# Fitting a nanobody to an AlpA family regulator

A tyrosine on a helix marks one side of this site on an AlpA family phage regulatory protein from an Aliiglaciecola species. Nearby are a run of prolines, short strands and a loop carrying an arginine. The binder is a 116-residue nanobody.

Target sequence: MNVHLNQHETKVNFMERQIKIIKLCDVMSLSNLSKTCIYRRVQNQLMPPPFSLGGRAVGYYEHEIKGVLSAMAAGYSDKEIKSLVVSLIEKRKQAADAFVSSIAA

Starting nanobody: QVQLVESGGGLVRTGGSLRLSCAASGSTYGYLDFKWYRQAPGLQREWIATIGYRMPPRYASSVEGRFTGSRENEETVYLYLNNLEPEDTAVYYCEVTDLAEGEYYWGQGTQVTVSS

Folding the sequences together gives this model.
Amino acid sequence: MNVHLNQHETKVNFMERQIKIIKLCDVMSLSNLSKTCIYRRVQNQLMPPPFSLGGRAVGYYEHEIKGVLSAMAAGYSDKEIKSLVVSLIEKRKQAADAFVSSIAA
Amino acid sequence: QVQLVESGGGLVRTGGSLRLSCAASGSTYGYLDFKWYRQAPGLQREWIATIGYRMPPRYASSVEGRFTGSRENEETVYLYLNNLEPEDTAVYYCEVTDLAEGEYYWGQGTQVTVSS
């Protein structure tokens, strides 16, 4: 996987950003929020929900968490953040289907 | 801590339909992923459907088009079994994952028997 090169790369696209799955402890570390606060935010659609990795394994998408944290830092209202979270959930299926199709082709 | 009750199994003729239900209780936040499996005698459990938390349902190819999953609310899901055939005879299990706790639970199963 190539690192980004500076100027004059208009004709060549580098790979899309890799998917990174993080644990609740990483979410707590990134946000400086308590476990209970994160759970309450997920319940109210103010944080992207976790997903199962099988068995007891549960994860979060790092890019989704960072996106919501950036919106919070920028002063977005709860209504705006709920809209972002809904959009992120909808995009999970689309992104996975597109990525899987590109590999399977 | 999460308790599961599966129901809706029974005896049905070929071509018939059933509705299975899986009701969970005891979840603090209601972040529940539901999966349906079935197990015929002497065989391994087979995954047949996932009804994920705030995600559209997904199905095994063996049942797609005949079985439909839906979520009634945060704690209850249904599996509609249509156009049943004798090979669908099995004990049907619900697995729930509590995504907040990182724990999963199985129900005791509900028998589905499809006669000729």

Every structure here is computed, and every statement about binding rests on a prediction of interface quality, with nothing measured. Numbering runs sequentially along each chain, without an antibody scheme. Changes are always in the binder, and each design is compared with the reference, the best design up to that point.

## G102D

Gly102 lies in CDR3 of the starting nanobody, which has no reliable pose and thus no contacts to assign. With aspartate here, the design scores below the reference. Its placement is also uncertain, so contacts offer no explanation.

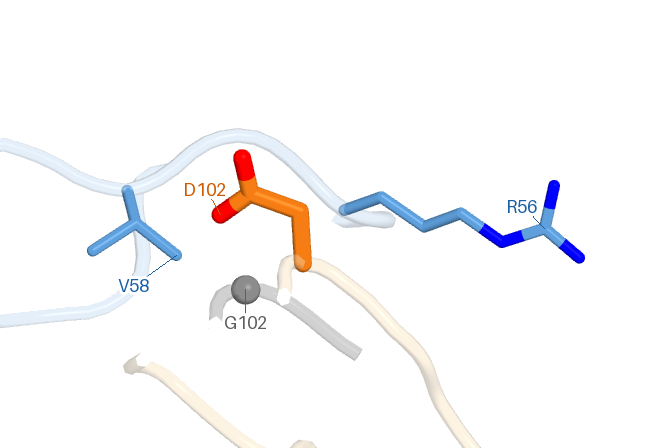
G102D near target Arg56 and Val58, with the old side chain gray, the new one orange and target residues blue. Each close-up shows one of several predicted models, with close polar atoms joined by dashes; the text goes by what most predictions agree on, which may be fewer bonds.

## R54H/R58S

Two CDR2 arginines, neither with a known partner, become histidine and serine. The result is about level with the reference. Removing this positive charge leaves the pose unresolved, and the starting sequence stays.

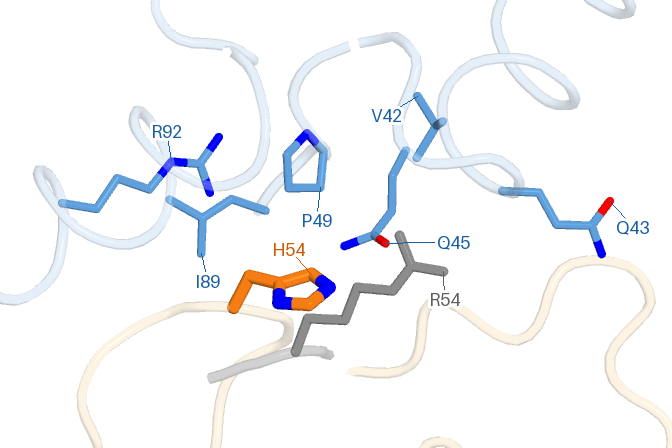
R54H with target Val42, Gln43, Gln45, Pro49, Ile89 and Arg92.

## Y29F/Y31F

Two CDR1 tyrosines, also without assignable contacts, lose their hydroxyls. This design scores far above the reference and replaces it.

A pose now emerges. Phe29 rests on the target's Tyr39 and hydrogen-bonds through its backbone to Gln43, while Phe31 meets target Tyr39, Val42 and Gln43. Plain rings probably suit this helical face because they bring no hydroxyl to desolvate, though the pair does not separate their contributions.

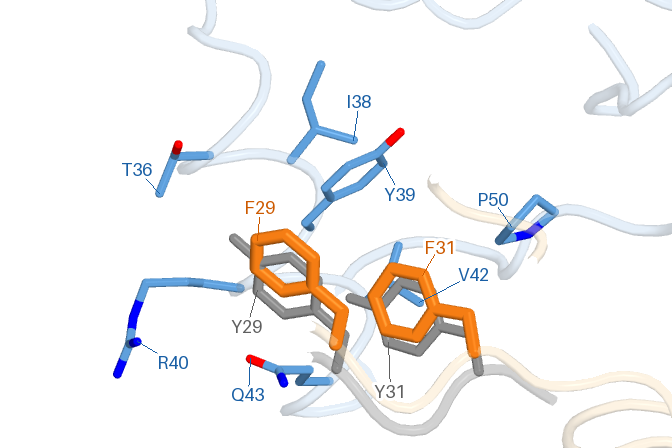
Y29F and Y31F with target residues including Tyr39, Val42 and Gln43.

## L99P/A100V

In CDR3, Leu99 nestles among the target's Pro50, Phe51, Ser52 and Val58. Ala100 touches target Tyr39 and makes a backbone hydrogen bond to it. Proline and valine put the design far below the reference, with no dependable pose. Both residues restrict the backbone, and either could distort this closely fitted stretch.

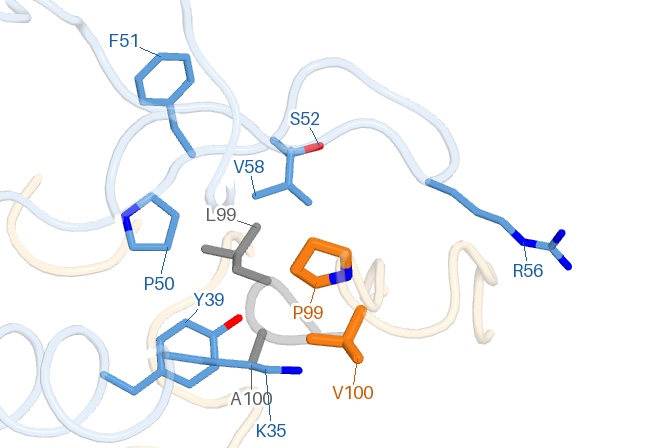
L99P and A100V overlaid on the earlier pose, with target Tyr39, Pro50, Phe51, Ser52 and Val58.

## T97F/G102E

Thr97 in CDR3 only grazes the target's Ser52 and Gly55, and Gly102 just reaches target Arg56 and Val58. The double change scores far below the reference. The model can no longer place the nanobody, so neither larger side chain can be singled out.

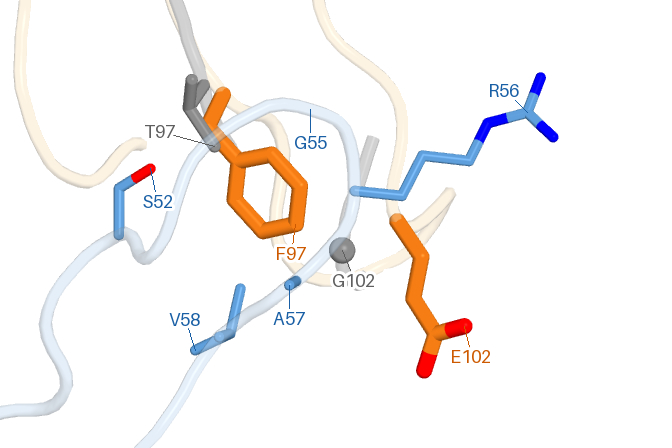
T97F and G102E overlaid on the earlier pose, with target Ser52, Gly55, Arg56 and Val58.

## R54Q/Y104P

Arg54 hydrogen-bonds to the target backbone at Val42 and Gln43 and lies against Gln43 and Gln45. Tyr104, in CDR3, covers target Gly55 and Arg56. Changing both drops the score below the reference.

Gln54 touches target Pro49 and Ile89 without those hydrogen bonds, and Pro104 has no lasting contact. Binder Arg58 also loses its salt bridge to target Asp97. Any of these losses could contribute.

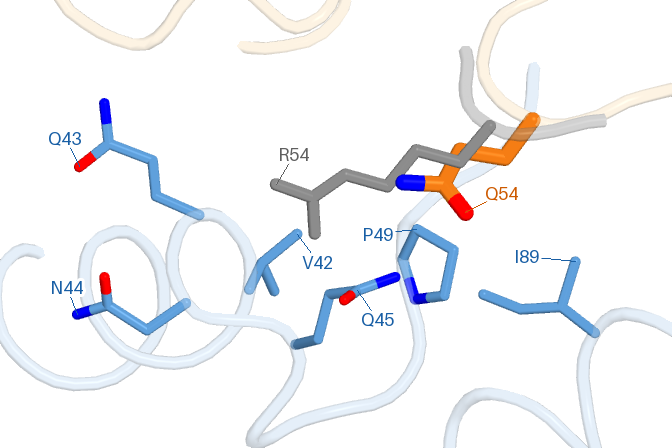
R54Q with target Val42, Gln43, Gln45, Pro49 and Ile89.

## T28E/Y53F

Thr28 in CDR1 has no consistent partner, and Tyr53 in CDR2 leans on the target's Pro49. The pair scores above the reference and is carried forward.

Glu28 merely brushes target Gln43, whereas Phe53 extends its contacts to target Val42 and Pro50 as well as Pro49. Binder Arg54 gives up target Gln45. Better nonpolar packing is a plausible reason, but neither change is tested alone.

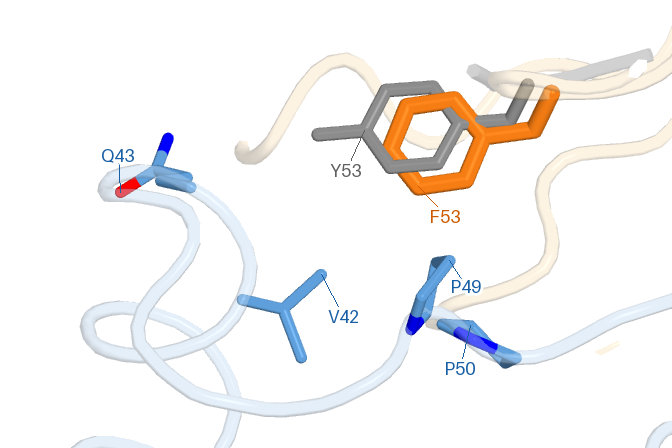
Y53F with target Val42, Gln43, Pro49 and Pro50.

## F31L/G102R

Phe31 sits against the target's Tyr39, Val42 and Gln43, while Gly102 skims target Arg56 and Val58. With leucine and arginine, the score falls far below the reference.

The nanobody shifts, taking Leu31 to target Leu88 and Lys91, and Arg102 to the fringe of target Lys66, Leu69 and Ser70. Binder Phe29, Leu99 and Tyr104 each lose a contact. The missing ring, or a positive charge brought near target Arg56, could disfavor the earlier pose.

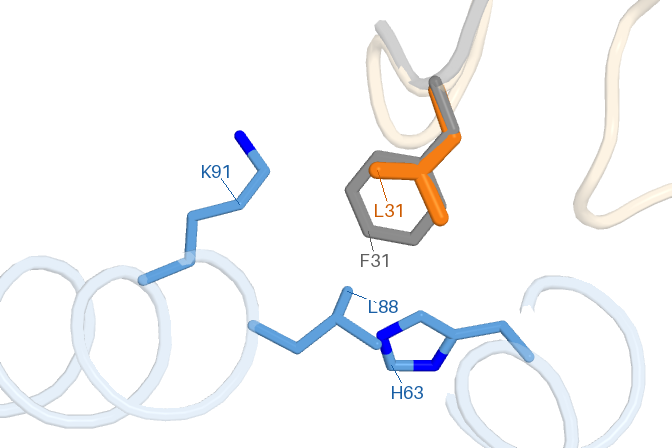
F31L with target His63, Leu88 and Lys91, the old binder overlaid on the new pose.

## T97F

Here the threonine, in only glancing contact with the target's Gly55, changes alone. The design scores above the reference and takes its place.

Phe97 spans target Ser52, Arg56 and Val58. Two hydrogen bonds also appear, from the binder's Gly102 backbone to target Arg56 and from binder Tyr104 to the target's Gly55 backbone. The ring seems to fill a gap and settle CDR3 against the target loop.

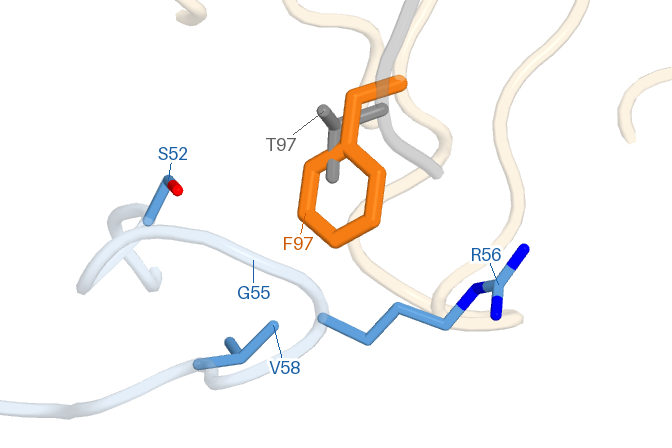
T97F with target Ser52, Gly55, Arg56 and Val58.

## F29Y

Phe29 contacts the target's Tyr39 and Gln43, with a backbone hydrogen bond to the latter. Restoring its hydroxyl sends the design far below the reference, and the pose becomes uncertain. This isolates part of the earlier CDR1 pair and suggests that the position cannot accommodate the polar tip.

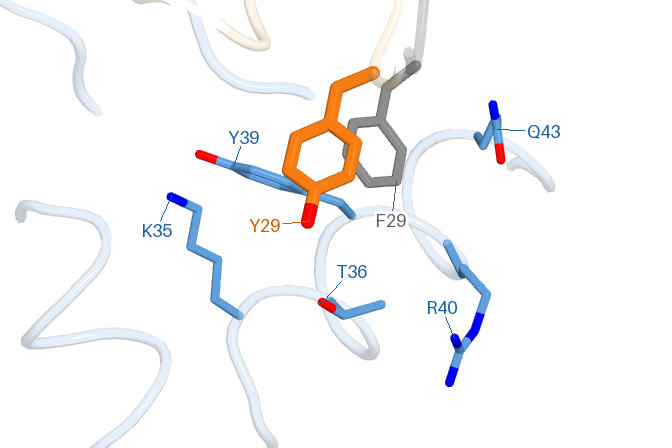
F29Y overlaid on the earlier pose, with target Tyr39, Arg40 and Gln43.

## F97Y

Phe97, lying across the target's Ser52, Arg56 and Val58, gains a hydroxyl. The variant scores far below the reference.

Tyr97 keeps all three contacts and even hydrogen-bonds to the target's Arg56 backbone, while binder Phe53 loses target Pro50. These small differences do not readily explain so large a drop.

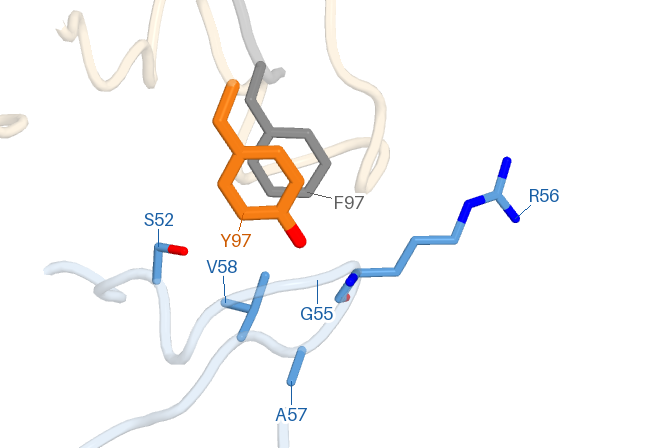
F97Y with target Ser52, Gly55, Arg56 and Val58.

## E28V/L99Y

Glu28 is at the edge of the target's Gln43, whereas Leu99 is surrounded by target Pro50, Phe51, Ser52 and Val58. Valine and tyrosine leave the score far below the reference, without a credible pose. Crowding at position 99 seems likely, although losing the glutamate may also matter.

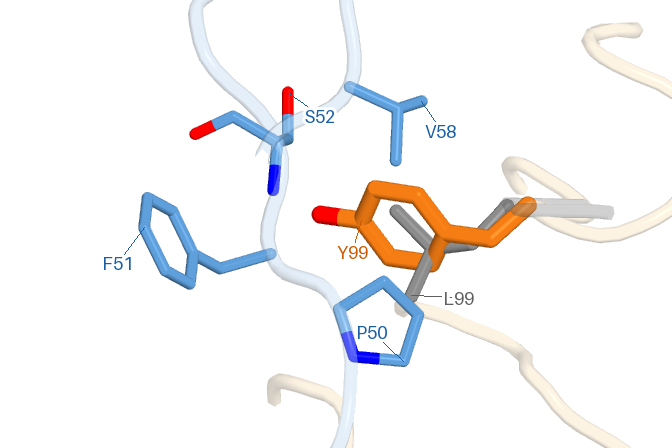
L99Y overlaid on the earlier pose, with target Pro50, Phe51, Ser52 and Val58.

## G102E

Gly102 now makes a backbone hydrogen bond to the target's Arg56. Glutamate scores above the reference, and this design becomes the new one.

Glu102 keeps the bond and adds packing on target Val58. Its charge may suit the nearby arginine, but it forms no salt bridge, and aspartate was unfavorable in the starting sequence. Context evidently matters: T97F and G102E scored poorly together before T28E/Y53F, yet each helps when added in turn afterward.

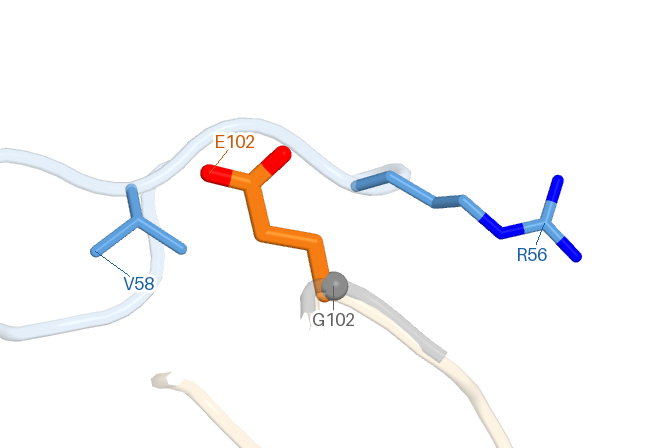
G102E with target Arg56 and Val58.

## F53L/L99M

Phe53 rests on the target's Val42 and Pro49, and Leu99 still sits among target Pro50, Phe51, Ser52 and Val58. Leucine and methionine score far below the reference and yield no trustworthy pose. Both are hydrophobic, so shape probably matters at one or both positions.

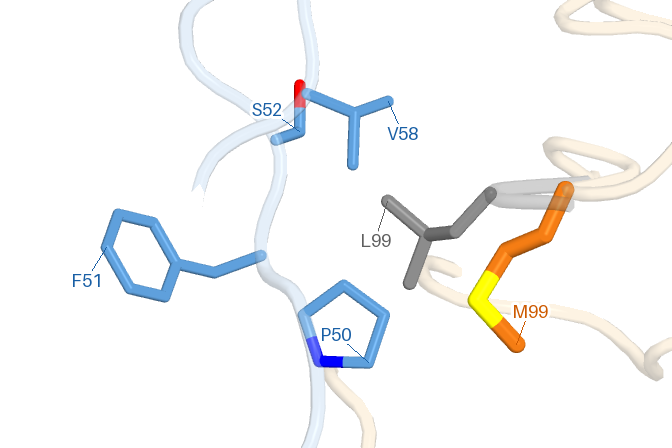
L99M overlaid on the earlier pose, with target Pro50, Phe51, Ser52 and Val58.

## F97W

The ring that contacts the target's Ser52, Arg56 and Val58 is enlarged to an indole. This scores below the reference. Trp97 retains target Arg56 and Val58 but loses Ser52, suggesting that the space fits a plain six-membered ring best.

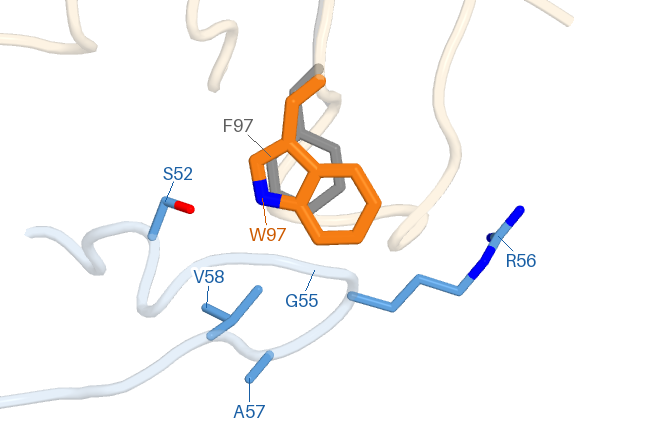
F97W with target Ser52, Gly55, Arg56 and Val58.

## F31H

Histidine replaces Phe31 against the target's Tyr39, Val42 and Gln43. The score comes in below the reference.

His31 keeps target Tyr39 and Val42 and hydrogen-bonds to the Tyr39 backbone. However, it loses target Gln43, as does binder Phe29, including its backbone bond. The smaller, polar ring appears to support CDR1 less well.

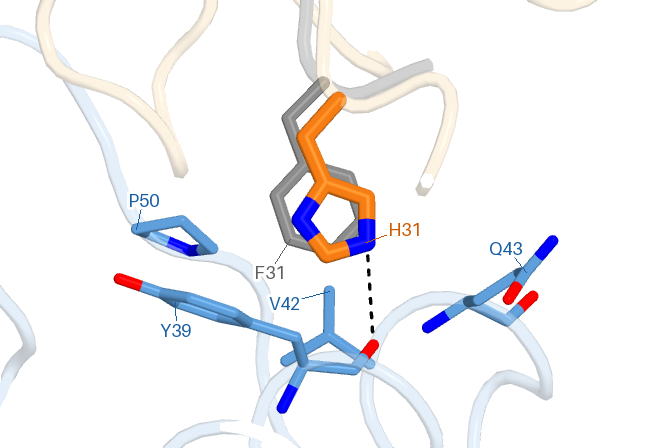
F31H with target Tyr39, Val42, Gln43 and Pro50.

## R54D/M55Y

Arg54 now hydrogen-bonds to the target's Val42 backbone and lies along Pro49 and Ile89. Its CDR2 neighbor Met55 touches target Arg92. Together the changes score far below the reference.

Asp54 retains only target Pro49. Tyr55 keeps target Arg92, adds Phe51 and hydrogen-bonds to Tyr61, while binder Leu99 loses target Ser52. Aspartate lacks arginine's reach and donor groups, a possible cause, but the bulkier tyrosine could also disturb the fit.

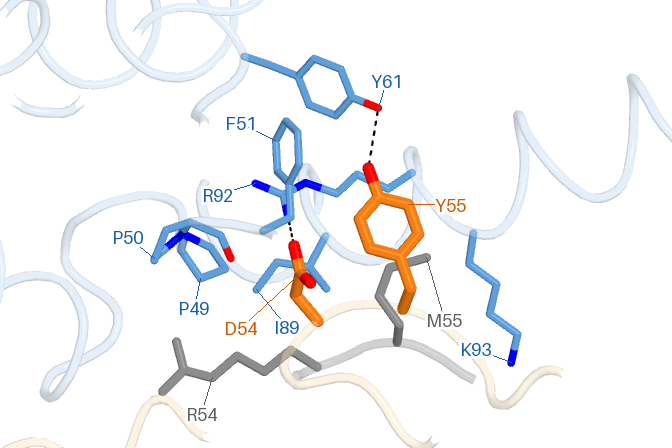
R54D and M55Y with target Pro49, Phe51, Tyr61, Ile89 and Arg92.

## R54W/L99I

Arg54 bridges the target's Val42, Pro49 and Ile89, and Leu99 contacts target Pro50, Phe51, Ser52 and Val58. Tryptophan and isoleucine land far below the reference.

Trp54 lies on target Val42, Pro49 and Pro50 without the hydrogen bond, and binder Phe53 and Met55 lose their packing. Ile99 reaches only target Pro50 and Val58. The indole may displace its neighbor, and isoleucine's earlier branch may fit poorly.

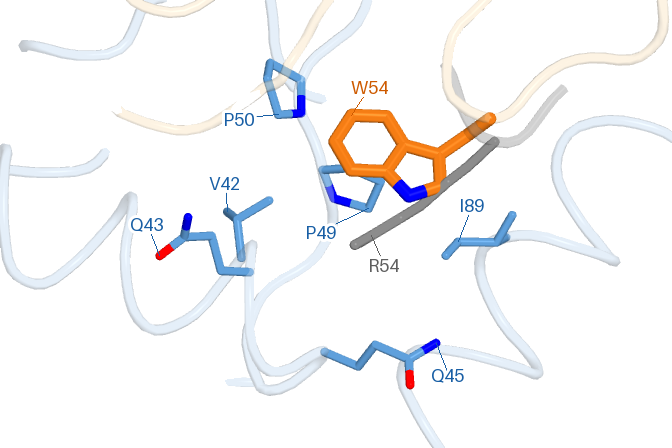
R54W with target Val42, Pro49, Pro50 and Ile89.

## The resulting design

The best design combines T28E/Y29F/Y31F/Y53F/T97F/G102E. It scores far above the starting nanobody, and its interface is predicted with confidence.

Its sequence: QVQLVESGGGLVRTGGSLRLSCAASGSEFGFLDFKWYRQAPGLQREWIATIGFRMPPRYASSVEGRFTGSRENEETVYLYLNNLEPEDTAVYYCEVFDLAEEEYYWGQGTQVTVSS

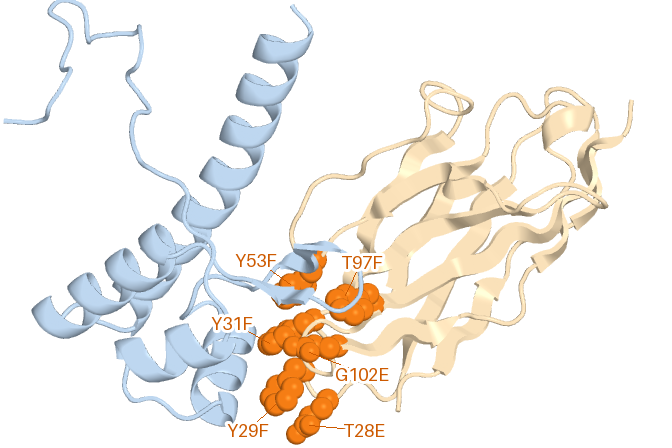
The whole complex, with the target pale blue, the binder pale orange and side chains that differ from the start as orange spheres.

## What this target wants

The predictions favor plain aromatic rings across the site. Binder Phe29 and Phe31 cover the target helix around Tyr39 and Gln43, Phe53 meets target Val42 and Pro49, and Phe97 spans target Ser52, Arg56 and Val58. Single changes support the preference at 29, 31 and 97.

Binder Leu99 fits the target's Pro50, Phe51, Ser52 and Val58, with Ala100 bonded through its backbone to target Tyr39. In CDR2, Arg54 supplies a long hydrogen-bond donor to the target's Val42 backbone, while Met55 and Pro56 touch target Arg92 and Lys93. Keeping Leu99 and Arg54 looks prudent, though their replacements always came with another change.

Around the target's Arg56, the models favor binder Glu102 for packing and a backbone bond, alongside a salt bridge from Glu103 and loop contacts from Tyr104. They disfavor tyrosine at binder positions 29 and 97, tryptophan at 97 and histidine at 31. At this site, a new hydrogen bond does not guarantee better predicted binding, especially when existing packing is lost.